A cysteine on a β-strand lay at the heart of the site, with a histidine, tyrosines and several acidic residues around it. It belonged to the target, a Knr4/Smi1-like domain-containing protein from Crossiella.

Target sequence: MTTWNADHIRATLTAAAAKDPAGDYTLHPVLSEAAVAGFEAQHGITLPEDYRTFLLQVGNGGAGPDYGVHPLGETEPSPGGTLEIAEIGCDHYHHLVLTGPSRGRIWLDPNSGAGSAANFHDWYLTWLAAL

Starting minibinder, 94 residues: MSIKEKLEELVKEFEEYEAKVERRPSKRGSLLYEIEAYDKKRNRPRTLYVSAKRRPDGKYSKVKTLETTPGVKLDEEDKELMKRLAEVLEKAIQ

Predicted complex (target, then binder):
Amino acid sequence: MTTWNADHIRATLTAAAAKDPAGDYTLHPVLSEAAVAGFEAQHGITLPEDYRTFLLQVGNGGAGPDYGVHPLGETEPSPGGTLEIAEIGCDHYHHLVLTGPSRGRIWLDPNSGAGSAANFHDWYLTWLAAL
Amino acid sequence: MSIKEKLEELVKEFEEYEAKVERRPSKRGSLLYEIEAYDKKRNRPRTLYVSAKRRPDGKYSKVKTLETTPGVKLDEEDKELMKRLAEVLEKAIQ
Repeated sequence: MTTWNADHIRATLTAAAAKDPAGDYTLHPVLSEAAVAGFEAQHGITLPEDYRTFLLQVGNGGAGPDYGVHPLGETEPSPGGTLEIAEIGCDHYHHLVLTGPSRGRIWLDPNSGAGSAANFHDWYLTWLAAL
Repeated sequence: MSIKEKLEELVKEFEEYEAKVERRPSKRGSLLYEIEAYDKKRNRPRTLYVSAKRRPDGKYSKVKTLETTPGVKLDEEDKELMKRLAEVLEKAIQ
């Protein structure tokens, strides 16, 4: 089970907000287990563990790479088994792979399979460390 | 000079080749430029983007850049180019 250091994340975001007042470093409140399980049941999927525990322990999106992490439910799983989780800008998006051999990876383009990160956990923390 | 022309000139400075820059369609007056260039040090074509998303309140989000060429790992020279591309749009939206 992935365990997040939510206090460290929040402290880092608070420090970043002080250095960049024009930026948005706010996290949405965490989701309940029932809310996450409901989304999974509605769409017939199981979220990758690191993303799932992020929603439960850290926040339901907000502060994150590029234009931030979408709240769960802002987008729906694609027929191809990916979930758009963030907007990069430049008319491009980060996609979390939900099914298949690449499950758990973050892709730049869900149609080409081009990878951008090994998993949500590393993707988020790499961004956080660069703040 | 236009934004397009400034981006073309800048990429030519770094890559020593002519770049093809096109403004892409976007919503609400957002700025989106696609840059097709030749990567001199990797000896292959490259595709870059620079954009500024216009919010409903009329202000612009932070300028973003992106390299979509498969297999590229950005080095310090690439990061400087991307910073300079972003600066072109940053000045234009002031």

Binding was never measured; every structure and effect here came from a structure prediction model.

At the start, the binder's L32, Y49, S51 and L66 surrounded that cysteine, C90. Binder K53, S61, K62 and K64 met target Y67, and K53 also formed a salt bridge with target E87. Each variant was made from the best binder so far, the parent.

## Variant 1

S to T at position 51 scored below the parent. On strand 3, the serine had rested against target C90 and hydrogen-bonded to its backbone. Threonine kept the hydroxyl but gave no reliable pose, suggesting little room for an extra methyl.

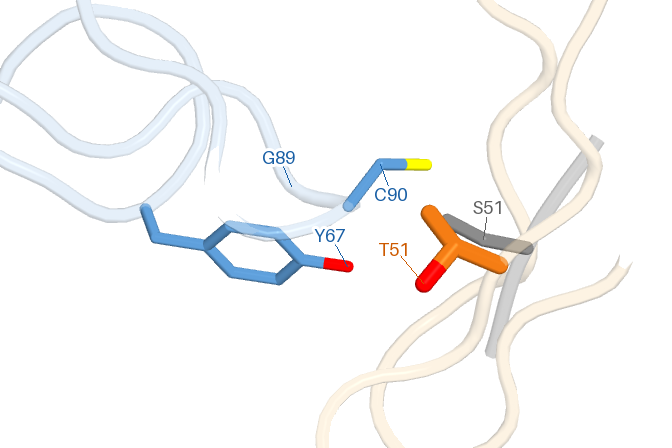
S to T at position 51, old side chain gray and new orange, with target Y67, G89 and C90 in blue. The close-ups each come from a single predicted structure, whose polar contacts are dashed; some don't hold up in repeat predictions, and the text doesn't count them.

## Variant 2

L to Y at position 66 was predicted to be harmful. This strand 4 leucine had nestled against target I88, C90 and H92. The model could not place the variant confidently, perhaps because the ring fitted that patch poorly.

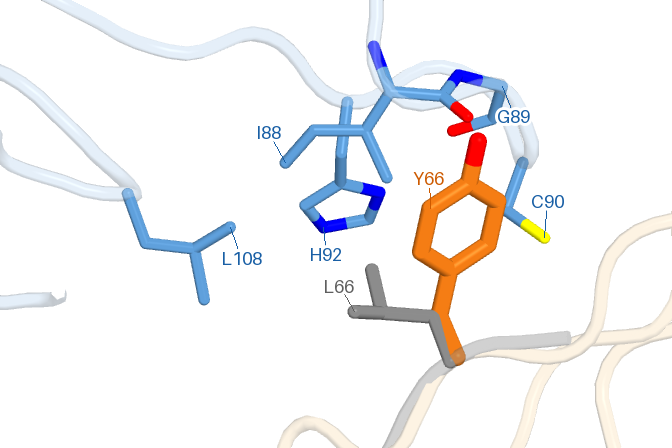
L to Y at position 66, overlaid on the parent's pose, with target I88, C90 and H92.

## Variant 3

M to P at position 1, with T to V at position 68, was expected to reduce affinity. Of these loop residues, only T68 had made steady contact, against target H92. The pose became uncertain, and neither mutation could be singled out.

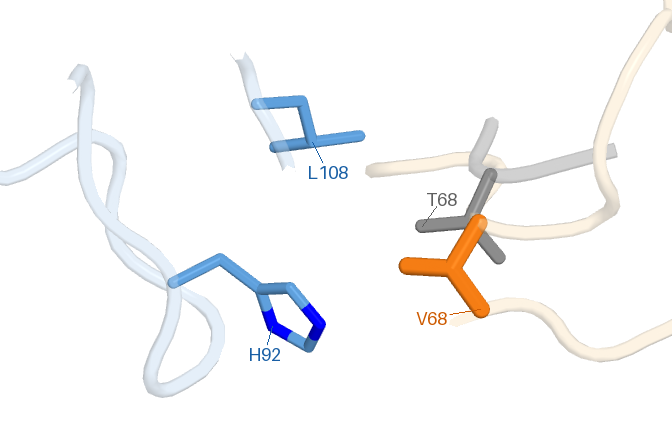
T to V at position 68, with target H92 and L108.

## Variant 4

T to E at position 65 and L to A at position 66 scored below the parent, without a dependable pose. T65 had only grazed target C90. Alanine may have sacrificed leucine's packing, or glutamate may have suited this acidic site poorly.

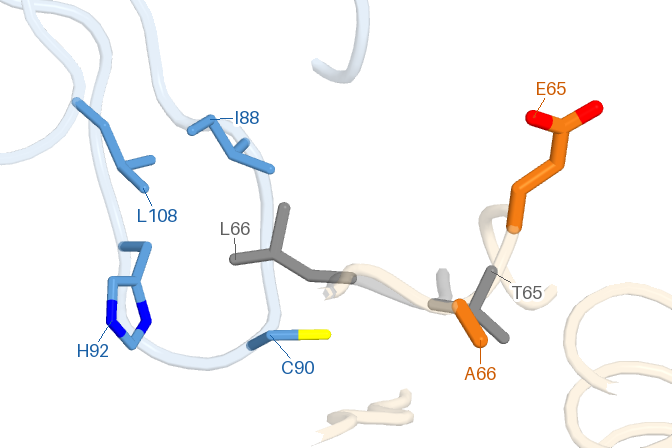
T to E at position 65 and L to A at position 66, overlaid on the parent's pose, with target I88, C90 and H92.

## Variant 5

L to K at position 48, with T to V at position 65, was expected to enhance affinity greatly. Position 48, on strand 3, still made no steady contact, and position 65 still just brushed target C90. The gains appeared in a binder loop: S26 and the K27 backbone hydrogen-bonded to target D91, and R28 formed a salt bridge with target E84. Valine favors strands and may have steadied strand 4, but neither mutation was tested alone. This became the parent.

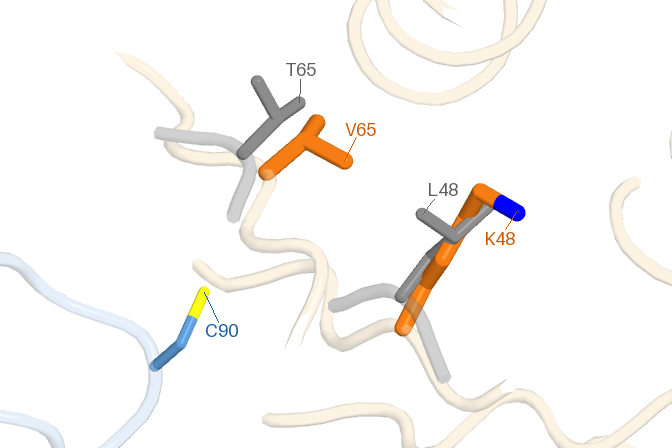
L to K at position 48 and T to V at position 65, with target C90.

## Variant 6

T to K at position 47 and K to R at position 53 were together predicted to be harmful. On strand 3, position 47 stayed out of the interface, while arginine kept lysine's packing against target Y67 and its salt bridge to target E87. The contacts did not explain the decline.

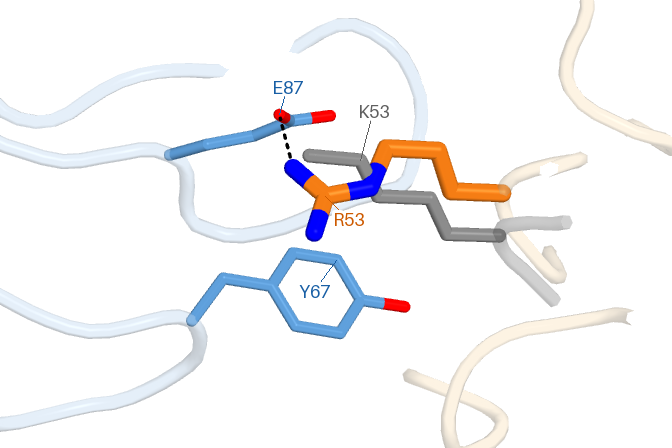
K to R at position 53, with target Y67 and E87.

## Variant 7

V to I at position 50, with K to Y at position 64, scored far below the parent and could not be placed reliably. V50 had hardly met target C90, whereas K64, on strand 4, had lain against target D66, Y67 and G89, forming a salt bridge with the aspartate. Losing that charge was a plausible cost.

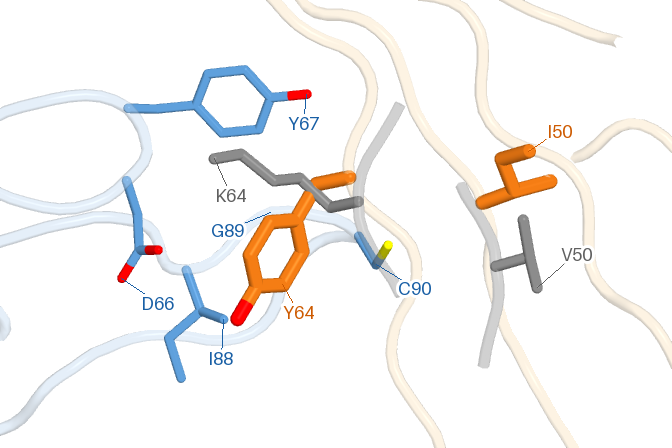
V to I at position 50 and K to Y at position 64, with target D66, Y67 and C90.

## Variant 8

L to N at position 32 and K to L at position 64 were expected to reduce affinity sharply. On strand 2, L32 had covered target C90 and D91. Asparagine offered less nonpolar surface, and leucine could not pair with the charge of target D66. Either might explain the unresolved pose.

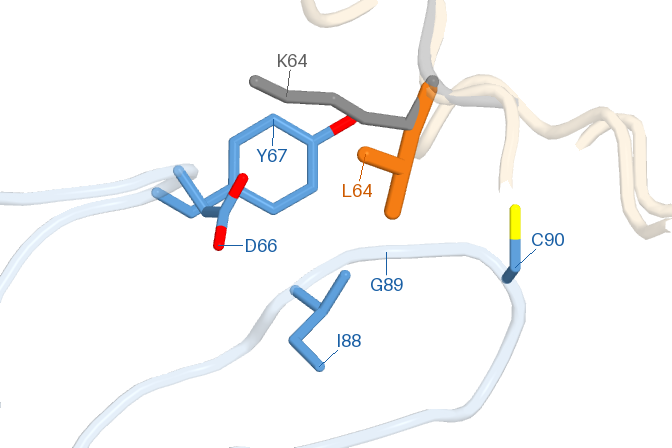
K to L at position 64, overlaid on the parent's pose, with target D66, Y67 and G89.

## Variant 9

S to N at position 51, with K to L at position 53, was predicted to be very harmful. No trustworthy pose emerged. Asparagine may have crowded target C90, while leucine lacked the charge that had engaged target E87.

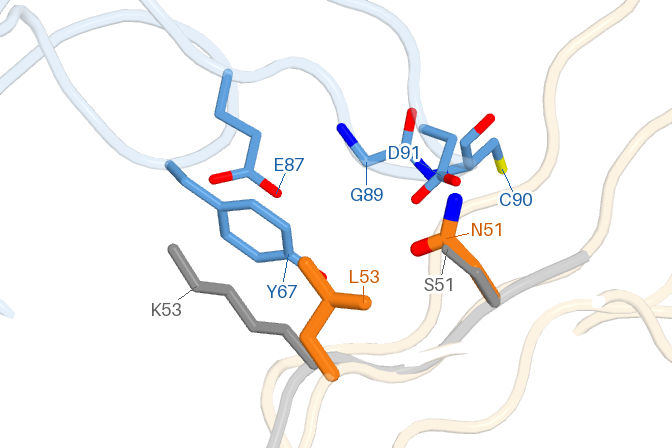
S to N at position 51 and K to L at position 53, overlaid on the parent's pose, with target Y67, E87 and C90.

## Variant 10

S to L at position 61 and K to W at position 64 scored far below the parent, leaving the placement uncertain. S61 had no lasting contact in this parent, so suspicion fell on the lost salt bridge to target D66, though K64 was never mutated alone.

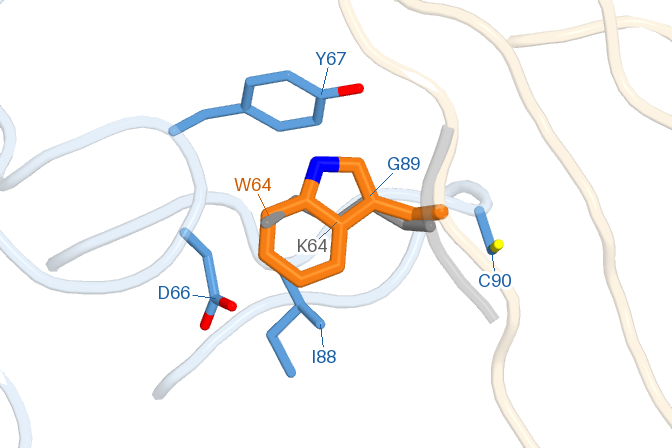
K to W at position 64, with target D66, Y67 and G89.

## Variant 11

R to Q at position 28, with L to I at position 66, was expected to reduce affinity greatly. R28 had paired with target E84 and both leaned on and hydrogen-bonded to target Y93. Glutamine removed the charge, isoleucine reshaped the side chain facing target C90, and no clear pose remained.

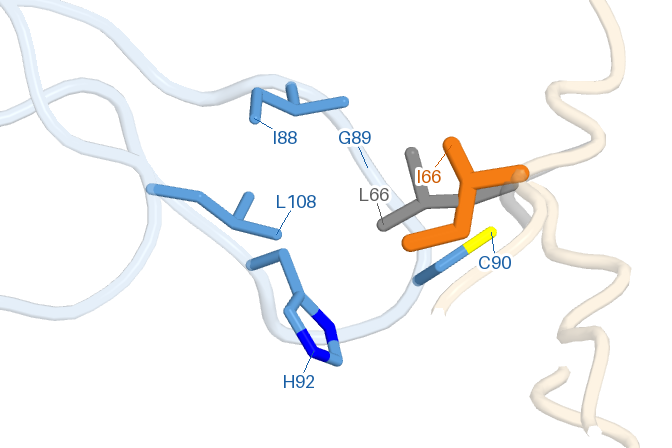
L to I at position 66, overlaid on the parent's pose, with target I88, C90 and H92.

## Variant 12

L to I at position 32 and K to R at position 53 were predicted to be very harmful, with no convincing pose. Arginine had preserved its contacts in variant 6, hinting that β-branched isoleucine fitted poorly against target C90 and D91.

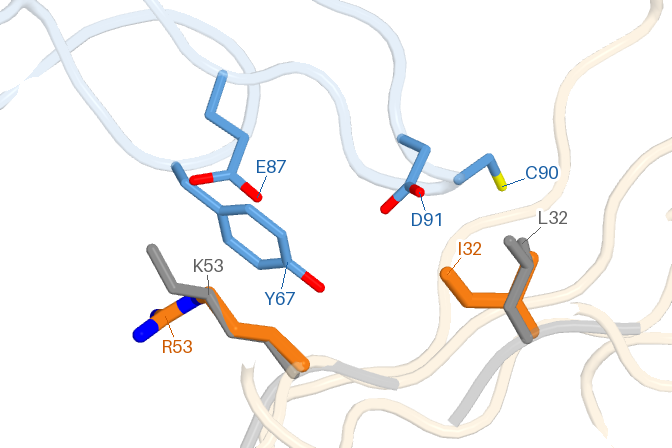
L to I at position 32 and K to R at position 53, overlaid on the parent's pose, with target Y67, E87, C90 and D91.

## Variant 13

K to R at position 27 scored far below the parent. Lysine's backbone had hydrogen-bonded to target D91; the arginine instead engaged target E84 and Y93. Binder R28 lost its salt bridge and hydrogen bond to those residues, and binder S26 let go of target D91. The neighboring arginines apparently competed for partners.

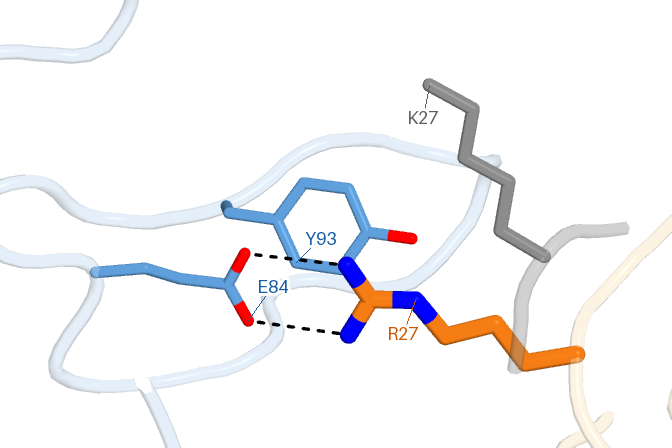
K to R at position 27, the parent overlaid on the new pose, with target E84 and Y93.

## Variant 14

S to V at position 51 was expected to reduce affinity sharply, and the pose became unreliable. Valine added bulk beside target C90 and had no hydroxyl to offer its backbone. As with threonine and asparagine, size was a likely problem.

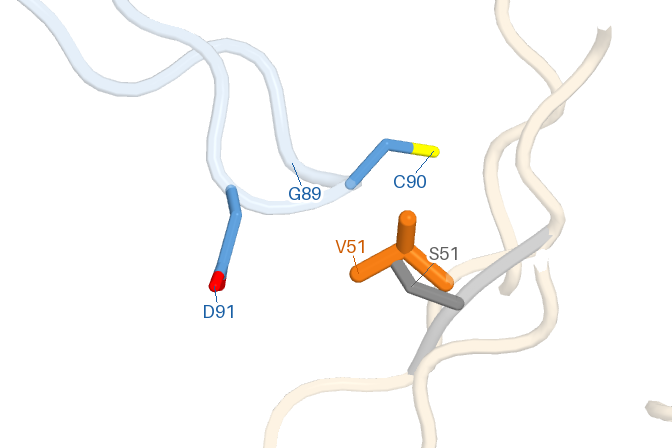
S to V at position 51, overlaid on the parent's pose, with target G89, C90 and D91.

## Variant 15

P to N at position 25 was predicted to be very harmful. Proline had only skimmed target D91, so contacts did not explain why the variant lacked a settled pose. Its rigid ring may have held the binder's loop in shape.

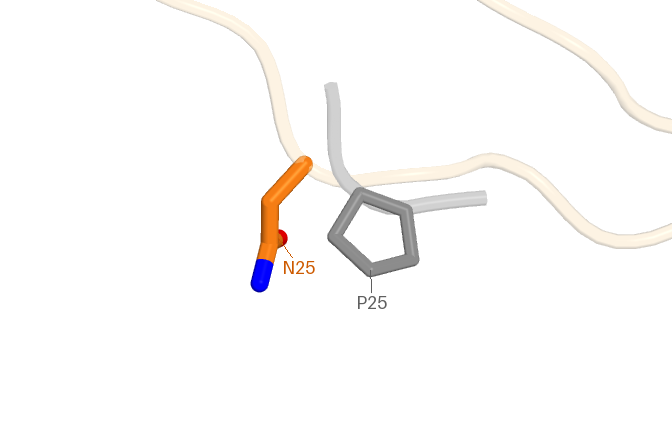
P to N at position 25, with no target residue near enough to draw.

## Variant 16

R to Q at position 28, alone, scored far below the parent and gave no credible pose. Glutamine could still hydrogen-bond, so the missing ingredient was probably arginine's charge at target E84 or its reach to target Y93. This mutation could account for variant 11, leaving isoleucine's effect there unknown.

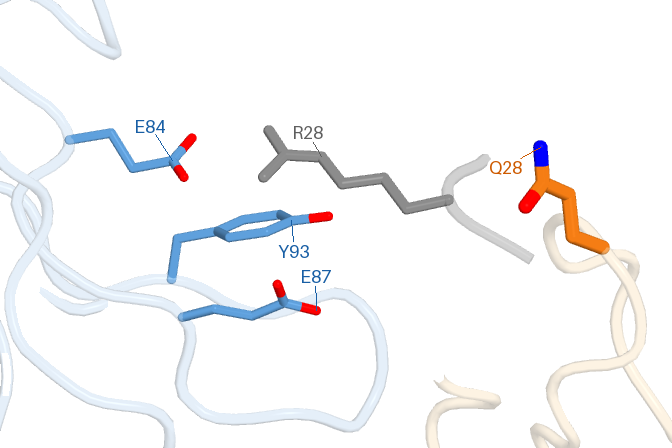
R to Q at position 28, overlaid on the parent's pose, with target E84, E87 and Y93.

## Variant 17

M to P at position 1 scored above the parent. Neither residue held a steady target contact, and binder T68 loosened its contact with target H92, so the interface offered no explanation. The proline was carried forward.

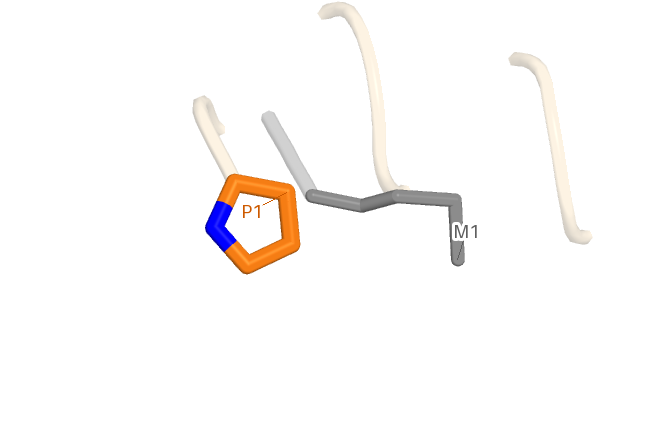
M to P at position 1, with no target residue near enough to draw.

## Variant 18

T to V at position 68, with K to E at position 73, was predicted to be helpful. Nonpolar valine settled against target H92, which threonine had only grazed; loop position 73 stayed out of contact. Binder K27 gained a salt bridge to target E84, while R28 traded its bonds to target E84 and Y93 for packing on target H70 and a salt bridge to target E74. Binder S26 lost its hydrogen bond to target D91.

Both mutations were kept, though neither earned separate credit. Binder P1 and V68 had together scored below the starting design, so their effect apparently depended on the surrounding sequence.

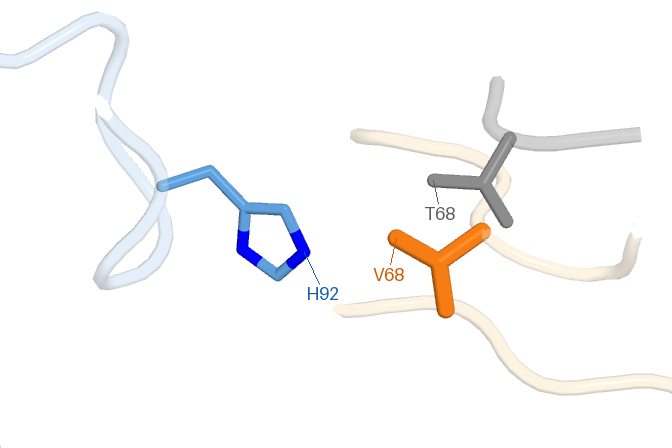
T to V at position 68, with target H92.

## Variant 19

K to L at position 53 and K to Y at position 62 were expected to reduce affinity greatly. Both lysines had packed against and hydrogen-bonded with target Y67, and K62 had also bonded to target D66's backbone. Leucine offered only packing there, and tyrosine merely brushed target W127. The binder shifted, its K27 losing target E84, D91 and Y93 as its R28 moved to target Y67 and E87. The lysines' hydrogen bonds had probably kept it aligned.

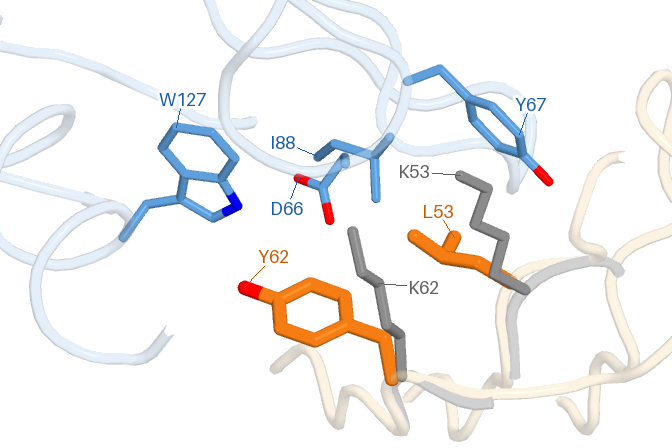
K to L at position 53 and K to Y at position 62, the parent overlaid on the new pose, with target D66, Y67 and W127.

## What the predictions favored

The best design was variant 18, carrying P1, K48, V65, V68 and E73. It scored far above the start, with a confidently predicted interface.

Final sequence: PSIKEKLEELVKEFEEYEAKVERRPSKRGSLLYEIEAYDKKRNRPRTKYVSAKRRPDGKYSKVKVLEVTPGVELDEEDKELMKRLAEVLEKAIQ

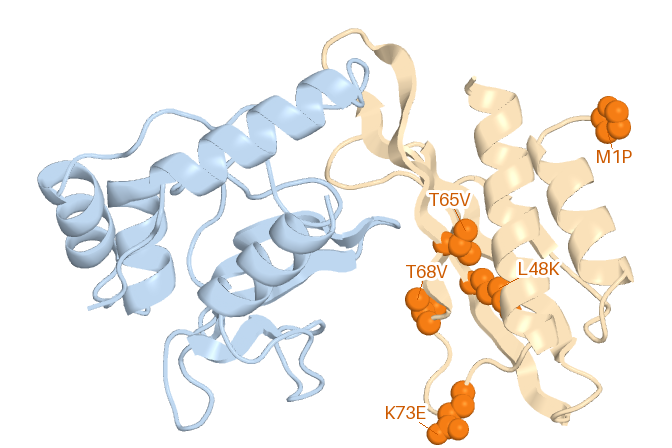
The final complex, target pale blue and binder pale orange, with side chains that differ from the start as orange spheres.

The predictions favored a snug fit around target C90 and H92: a small serine at binder position 51, leucines at 32 and 66, the never-mutated tyrosine at 49 and, in the final context, valine at 68. Beside target D66 and Y67, they favored lysines at 53, 62 and 64, combining packing with hydrogen bonds or a salt bridge. Facing target E84, E74 and Y93, they favored a basic binder loop with K27 and R28, perhaps shaped by P25.

They argued against enlarging binder position 51, replacing those leucines or the loop proline, and removing positive charge from the interface. Even arginine was no safe substitute for lysine, suggesting that this acidic site rewarded charge only where it was precisely placed.